Designing a minibinder for a Pseudomonadota aminotransferase

The target is an aminotransferase from Pseudomonadota, with this sequence: MGAVGIHERVARPIIDNGEFNHGLTYSGHPVAAAVAVANLKLLRDEDIVERVKHDTGPYFQALMRETFARHPIVGEVHGHGMVASLQLAESPAERRRFANGGDVGTICRDFCFNGNLIMRATGDRMLLSPPLVISRQEIDELVSKAKKAVDATAQQLGLS

The starting binder has this sequence: GEREEEFDRIAAAFQEAFLDALEELMENYPWDPDNPERDPKFESDFSKVVDAYLDMLDALASA

Predicted starting complex, target first:
């Protein structure tokens, strides 16, 4: 039985549950069980999902908002749980986007990568999704890396 | 081995699909400079997708 059989045994119940079909249907089967094979014991033994919902998620969201709400090139901080996005803007106060959509996001992503942080960029919007097992201290470090990347982006553009 | 490597590829593809869906949702509700309020449907759908992902992981860990 190959990987396709494992996909159907594990992924199909998740897909048929219906909850995962709310926007996760474009390219293939969801595979939470393969992540869970590496993390199942941790998820269960340490109540990781409950910790995300009630501790580390709210902590992450508050810290992101505190760190970036008044940043000179951040127009919006948004997120829920362990996912956050930063809308980069030429003037947050005037709600003005950058003229060359996507160029600034690419610059920021590259600074993130060089600083050992992976943040996805779609246009000038950055998406950050830390691992669910992350601690509060590691969230502090991760957000610090994100701030350094956004600061460097602003400096390169002369907006800091 | 080979099975663990296949699971790792599947796990990466699953997380990518989840993040792609969130990005698509955000593209359907772009940041609007002329309207500071977010559409309540965007807020609800965003939270539902994230919570559904977490609930599914929790269900798998409990099985």
């Amino acid at each position: 039985m190959g990987a396709v059989g494992i996909h159907e045994r594990v992924a199909r119940p998740i897909i048929d549950n219906g909850e995962f079909n709310h926007g996760l249907t474009y390219s293939g089967h969801p595979v939470a069980a393969a992540v869970a094979v590496a993390n199942l014991k941790l998820l269960r033994d340490e109540d990781i999902v409950e910790r995300v919902k009630h501790d580390t998620g709210p902590y992450f969201q508050a810290l992101m908002r505190e760190t970036f709400a008044r940043h000179p090139i951040v127009g919006e901080v948004h997120g829920h749980g362990m996912v956050a996005s930063l809308q980069l803007a030429e003037s947050p106060a005037e709600r003005r986007r950058f003229a060359n959509g996507g160029d600034v996001g690419t610059i920021c992503r590259d600074f993130c990568f060089n600083g050992n942080l992976i943040m996805r960029a779609t246009g000038d919007r950055m998406l950050l999704s830390p691992p669910l097992v992350i601690s509060r201290q590691e969230i502090d470090e991760l957000v610090s890396k994100a701030k350094k990347a956004v600061d460097a982006t602003a400096q390169q553009l002369g907006l800091s | 081995g080979e099975r663990e490597e296949e699971f790792d590829r599947i796990a990466a593809a699953f997380q990518e699909a989840f993040l792609d869906a969130l990005e698509e949702l955000m593209e359907n509700y772009p940041w609007d400079p002329d309207n500071p309020e977010r559409d309540p449907k965007f807020e609800s759908d965003f939270s539902k997708v994230v919570d559904a992902y977490l609930d599914m992981l929790d269900a798998l860990a409990s099985a």

Every structure and effect described here comes from computer prediction rather than measurement.

What does Ala11Val/Glu16Lys do to the starting design? In the binder's first helix, Ala11 grazes the target's Val35 and Glu16 forms a salt bridge with its Arg120. Predicted binding is essentially unchanged, so the starting design stays. Val11 brushes the target's Leu40, and Lys16 rests against its Val31, which may offset the lost bridge.

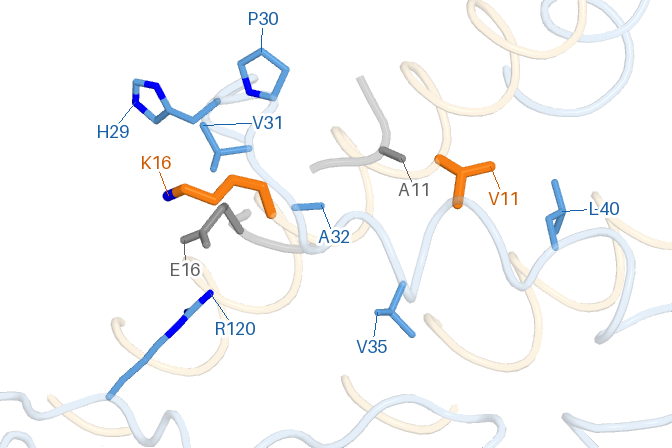
Glu16Lys and Ala11Val near the target's Val31, Val35, Leu40 and Arg120, with old side chains gray, new ones orange and target residues blue. In every panel, a dashed line is a polar contact in that particular model; the discussion ignores those that don't recur across predictions.

How does Glu24Trp/Phe46Ser fare? Glu24 has no lasting target contact, while Phe46, in the second helix, lies against the target's His78, Gly79 and His80. The result is a large predicted loss, with no reliable placement of the binder. Serine probably leaves that patch uncovered, though the bulky tryptophan could also contribute.

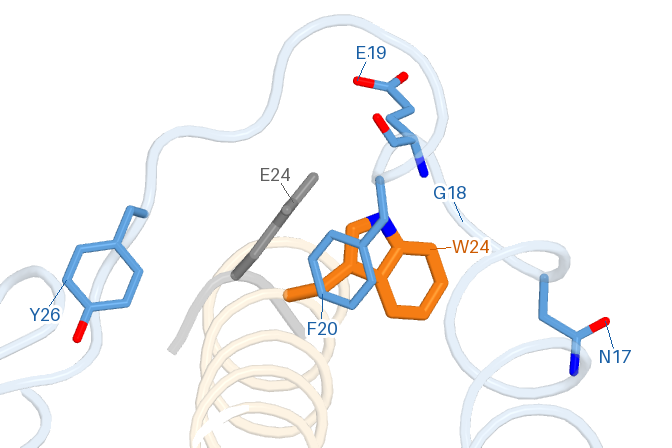
Glu24Trp near the target's Glu19, Phe20 and Tyr26.

What about Trp31Glu/Val49Tyr/Ala52His? Trp31, in the loop between the helices, touches the target's Gly75, Glu76, Gln87, Ala89, Arg95 and Arg97. In the second helix, Val49 has no regular partner and Ala52 meets the target's Glu19. Predicted binding is greatly reduced, and the binder's position becomes uncertain. Exchanging a well-surrounded aromatic ring for a small charged group is the likeliest cause.

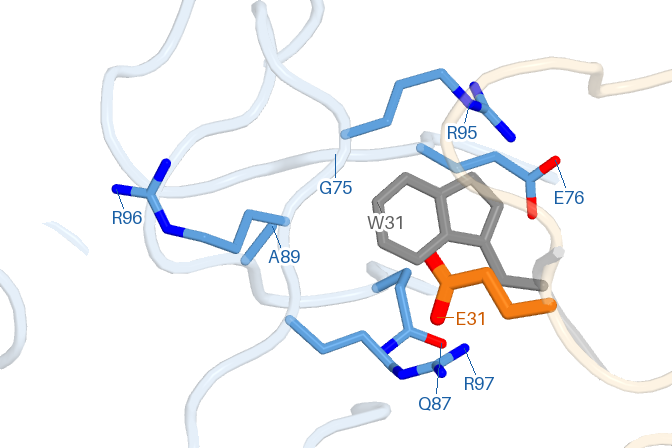
Trp31Glu, laid onto the earlier pose, among the target's Glu76, Gln87, Arg95 and Arg97.

What follows from Ala13Leu/Glu27Asp/Arg38Gln/Val50Leu? Ala13 makes no consistent contact, Glu27 touches the target's Thr122, the loop residue Arg38 pairs with its Glu76, and Val50 meets its His80. The set is predicted to impair binding severely, leaving no dependable model of the complex. Glutamine cannot keep the salt bridge, but any of these replacements may share the blame.

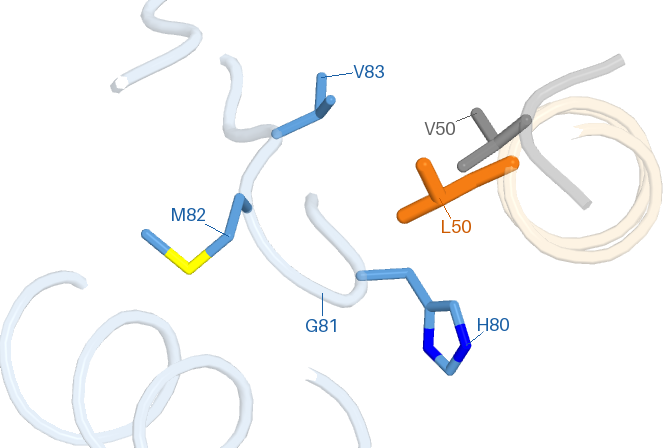
Val50Leu near the target's His80 and Val83.

What happens with Leu57Met alone? Leu57, late in the second helix, rests on the target's Leu43. Predicted binding is improved, making this the best design so far. Met57 lies against the target's Leu132, and the binder shifts so that Tyr53 also reaches Leu132 and Val50 reaches the target's Val83, although Asp55 loses its bridge to the target's Lys53. A flexible, unbranched side chain may let the helix settle better on this hydrophobic surface.

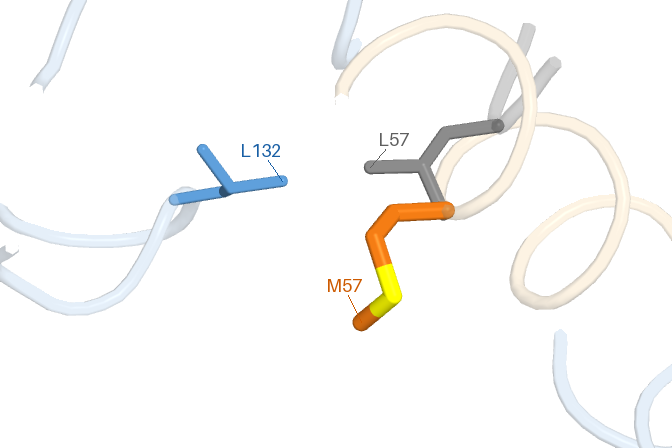
Leu57Met beside the target's Leu132, with the old binder laid onto the new pose.

Where does Arg3Lys/Phe46Met/Leu54Met lead? Arg3 has no steady partner, Phe46 covers the target's His78 to His80, and Leu54, in the second helix, touches its Val49, Val52, Lys53 and Leu132. Predicted binding is reduced, and the replacements are dropped. Met46 keeps only Gly79, Met54 loses Lys53, and the binder's Arg38 parts from the target's Glu76. Methionine probably covers the two histidines less well than a flat ring does.

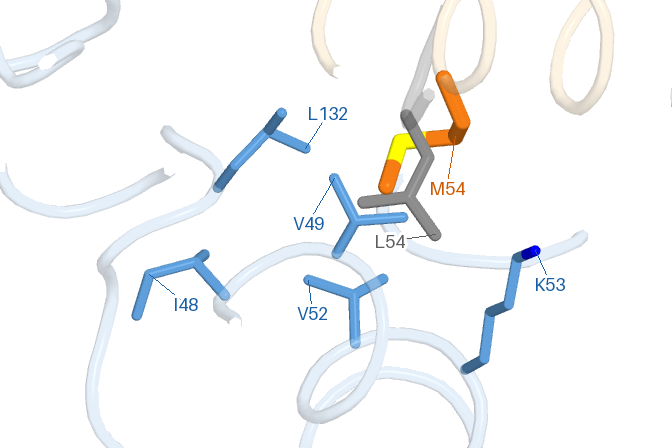
Leu54Met near the target's Val49, Val52, Lys53 and Leu132.

How does the design respond to Asp8Leu/Asp32Gly? Asp8, in the first helix, has no stable contact, and the loop residue Asp32 only skims the target's Arg97. The pair brings a predicted gain and is carried forward. Leu8 nestles against the target's Ala36, Val37 and Leu40, while the Gly32 backbone hydrogen-bonds to its Arg95. Added hydrophobic contact and a more pliable loop could both help.

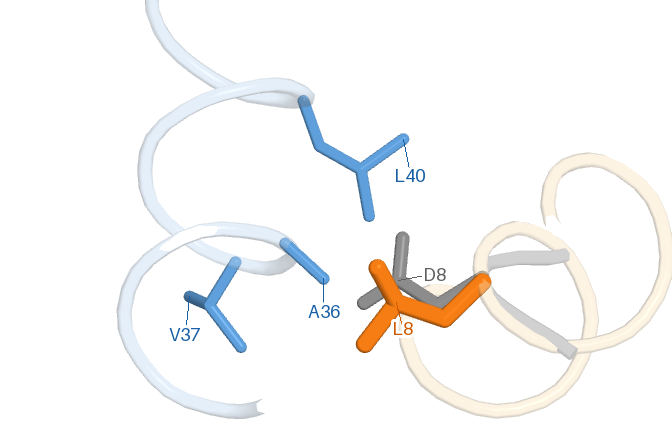
Asp8Leu beside the target's Ala36, Val37 and Leu40, with the old binder laid onto the new pose.

What comes of Ala17Ile/Ala21Tyr/Phe46Gln? In the first helix, Ala17 meets the target's Val10 and Ile14, and Ala21 grazes its Ile6, while Phe46 still covers its His78 to His80. Predicted binding falls sharply. Neither Ile17 nor Tyr21 finds a lasting partner, Gln46 offers just a hydrogen bond to His78, and Leu8 slips off the target's Ala36 and Leu40. A polar link seems a poor substitute for the ring, and the larger first-helix residues may also displace the binder.

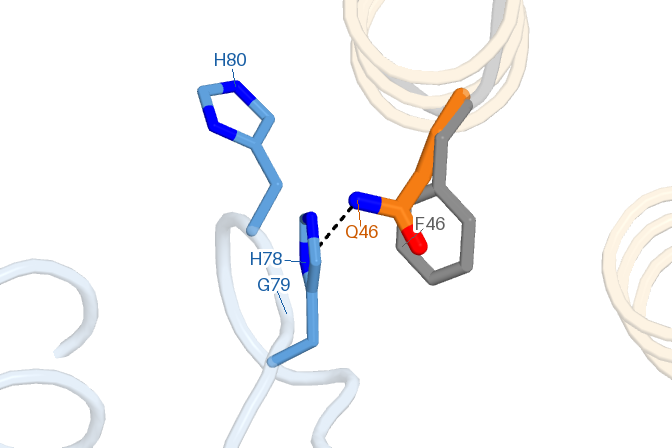
Phe46Gln beside the target's His78, Gly79 and His80, with the old binder laid onto the new pose.

What is the effect of Gln15Tyr/Pro33Glu/Glu43Pro/Asp58Lys? Gln15 hydrogen-bonds to the target's Ser129, Pro33 touches its Arg95, Glu43 hydrogen-bonds to its His78, and Asp58 lies against its Val49. Together they are predicted to improve binding, and all are kept. Tyr15 meets the target's Ala32, Glu33 makes a backbone hydrogen bond with Arg95, and Pro43 rests on His78. Lys58 forms a salt bridge with the target's Glu50, and Asp55 regains the target's Lys53. Better charge matching along the second helix plausibly contributes.

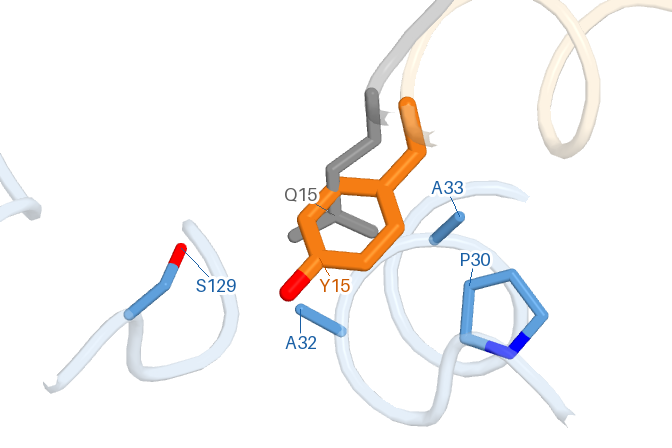
Gln15Tyr near the target's Ala32 and Ser129.

How does Phe18Leu/Leu22Arg/Met57Trp/Ala61Gln turn out? Phe18 and Leu22, in the first helix, both touch the target's Val83. Met57 meets its Leu132, and Ala61, near the binder's end, sits against its Leu43 and Arg44. A large predicted loss follows, with no trustworthy binding arrangement. A charge beside Val83, or extra bulk at positions 57 and 61, could be responsible.

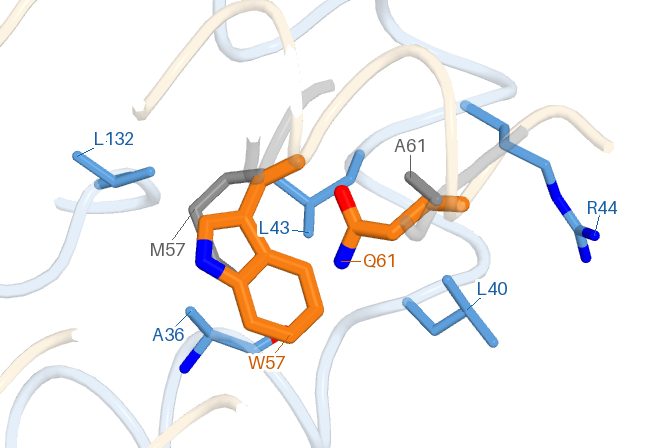
Ala61Gln and Met57Trp, laid onto the earlier pose, near the target's Leu43, Arg44 and Leu132.

What does Ala12Phe/Arg38Lys/Ala61Ser bring? Ala12 has no regular contact, Arg38 pairs with the target's Glu76, and Ala61 touches its Leu43 and Arg44. Predicted binding is much reduced. Phe12 and Lys38 have no steady partners, while Ser61 keeps its neighbors and adds a backbone hydrogen bond to Arg44. Lysine may lack the reach to hold Glu76, though the contacts hardly explain so large a drop.

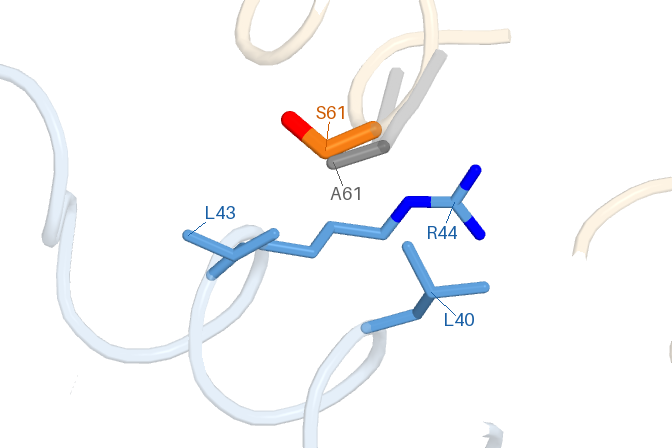
Ala61Ser near the target's Leu40, Leu43 and Arg44.

And Glu23Thr/Trp31His/Leu54Val/Ala61Asp? Glu23, in the first helix, forms a salt bridge with the target's Arg120 and a hydrogen bond with its Thr122. Trp31 occupies its site by the target's Gln87 and Arg97, Leu54 touches the target's Val52, Lys53 and Leu132, and Ala61 meets its Leu43 and Arg44. The combination is predicted to impair binding heavily, and the binder cannot be placed reliably. Shrinking three well-connected side chains at once probably removes too much support.

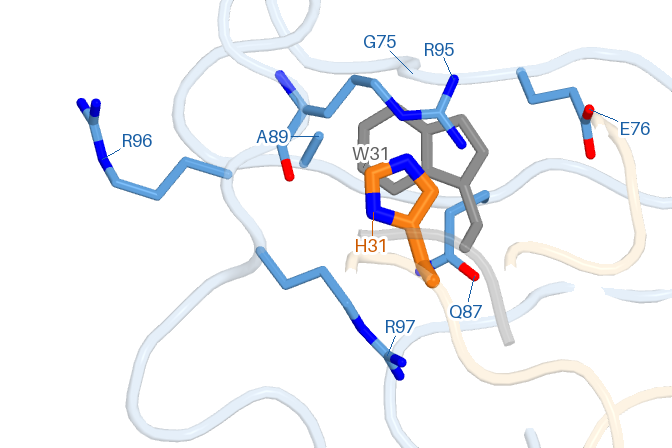
Trp31His, laid onto the earlier pose, among the target's Glu76, Gln87, Arg95 and Arg97.

What does Ser47Asp do by itself? Ser47, in the second helix, lies against the target's His80. The outcome is a predicted loss, so serine stays. Asp47 keeps His80 and gains a hydrogen bond to the target's His78, but the binder shifts and Pro43 leaves His78. The new bond may not repay the cost of partly burying a charge.

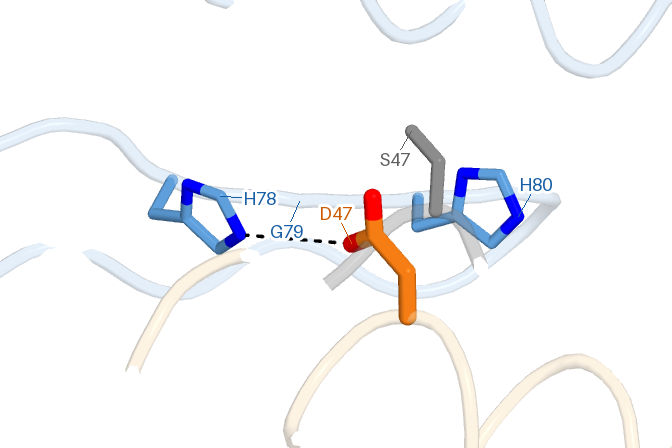
Ser47Asp beside the target's His78, Gly79 and His80.

What results from Phe7Tyr/Leu19Ile/Trp31Phe/Leu54Ala? Phe7 rests on the target's Leu40 and Leu19 on its Arg120, while Trp31 and Leu54 hold the sites just described. Predicted binding is reduced, and none is kept. Ile19 and Phe31 retain their predecessors' partners, but Tyr7 only brushes Leu40, and Ala54 scarcely reaches the target's Val49 and Leu132. The salt bridges of the binder's Asp55 and Lys58 also disappear, suggesting that the second helix loosens without leucine's bulk.

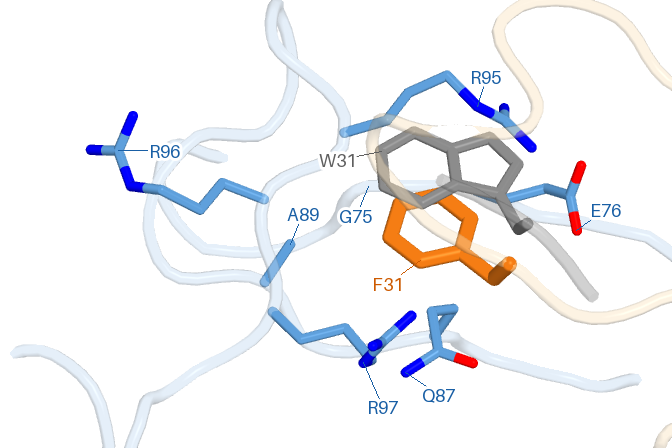
Trp31Phe among the target's Glu76, Gln87, Arg95 and Arg97, with the old binder laid onto the new pose.

How does Glu4Asp/Tyr15His/Phe18Met compare? Along the first helix, Glu4 has no lasting contact, Tyr15 touches the target's Ala32, and Phe18 meets its Val83. Predicted binding is improved, giving a new best design so far. Asp4 touches the target's Leu40 and forms a salt bridge with its Arg44, His15 hydrogen-bonds to its Ser129, and Met18 stays on Val83. Leu8 also returns to the target's Ala36 and Leu40, so the start of the helix appears better anchored.

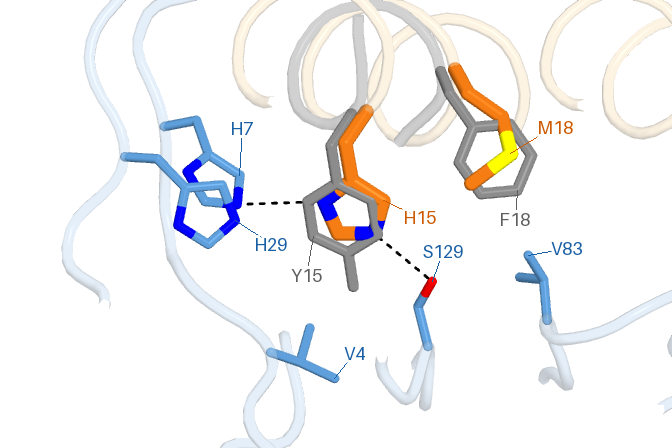
Tyr15His and Phe18Met near the target's Val83 and Ser129, with the old binder laid onto the new pose.

What happens with Leu8Gln/Glu33Asp/Phe46Ile/Lys58Ala? Leu8 lies on the target's Ala36 and Leu40, Glu33 contacts its Arg95 and Arg96, Phe46 covers its His78 to His80, and Lys58 pairs with its Glu50. This set gives a predicted loss and is discarded. Asp33 keeps the backbone bond to Arg95, but Gln8 touches only the target's Val37, Ile46 retains only Gly79, and Ala58 cannot form the salt bridge. Weakened contact on both helices is the likely reason.

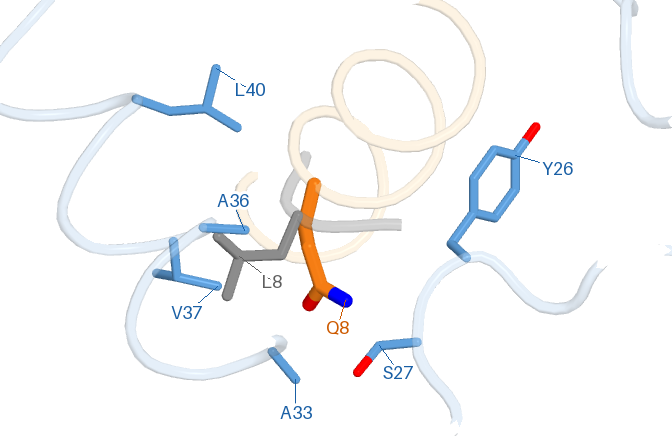
Leu8Gln near the target's Ala36, Val37 and Leu40.

The best design overall carries Glu4Asp/Asp8Leu/Gln15His/Phe18Met/Asp32Gly/Pro33Glu/Glu43Pro/Leu57Met/Asp58Lys. Its interface is modelled with confidence, and its predicted binding is greatly improved over the start. Its sequence is: GERDEEFLRIAAAFHEAMLDALEELMENYPWGEDNPERDPKFPSDFSKVVDAYLDMMKALASA

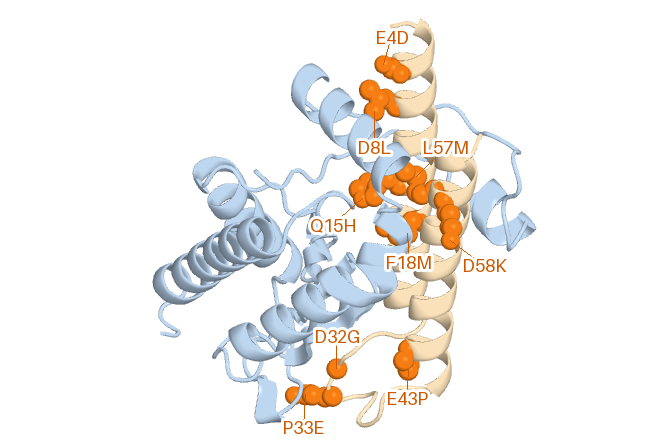
The final complex, with the target pale blue, the binder pale orange and side chains that differ from the start as orange spheres.

The predictions favor hydrophobic side chains spread along both binder helices: Phe7 and Leu8 on the target's Leu40, Met18 and Leu22 on its Val83, and Leu54 and Met57 on its Leu132. They also favor large aromatic rings, with Trp31 by the target's Gln87 and Arg97, and Phe46 across its His78 to His80. Around these, the modelled interface matches charges. The binder's Asp4 faces the target's Arg44, its Asp20 and Glu23 face Arg120, its Arg38 faces Glu76, and its Asp55 and Lys58 face Lys53 and Glu50. The binder's His15 and loop backbone add hydrogen bonds to the target's Ser129 and Arg95.

The predictions argue against aspartate at binder position 47. Every variant that replaced Trp31, Arg38, Phe46, Leu54 or Ala61 also had reduced predicted binding, so these are best retained, although each was changed only alongside other residues and its individual share is uncertain.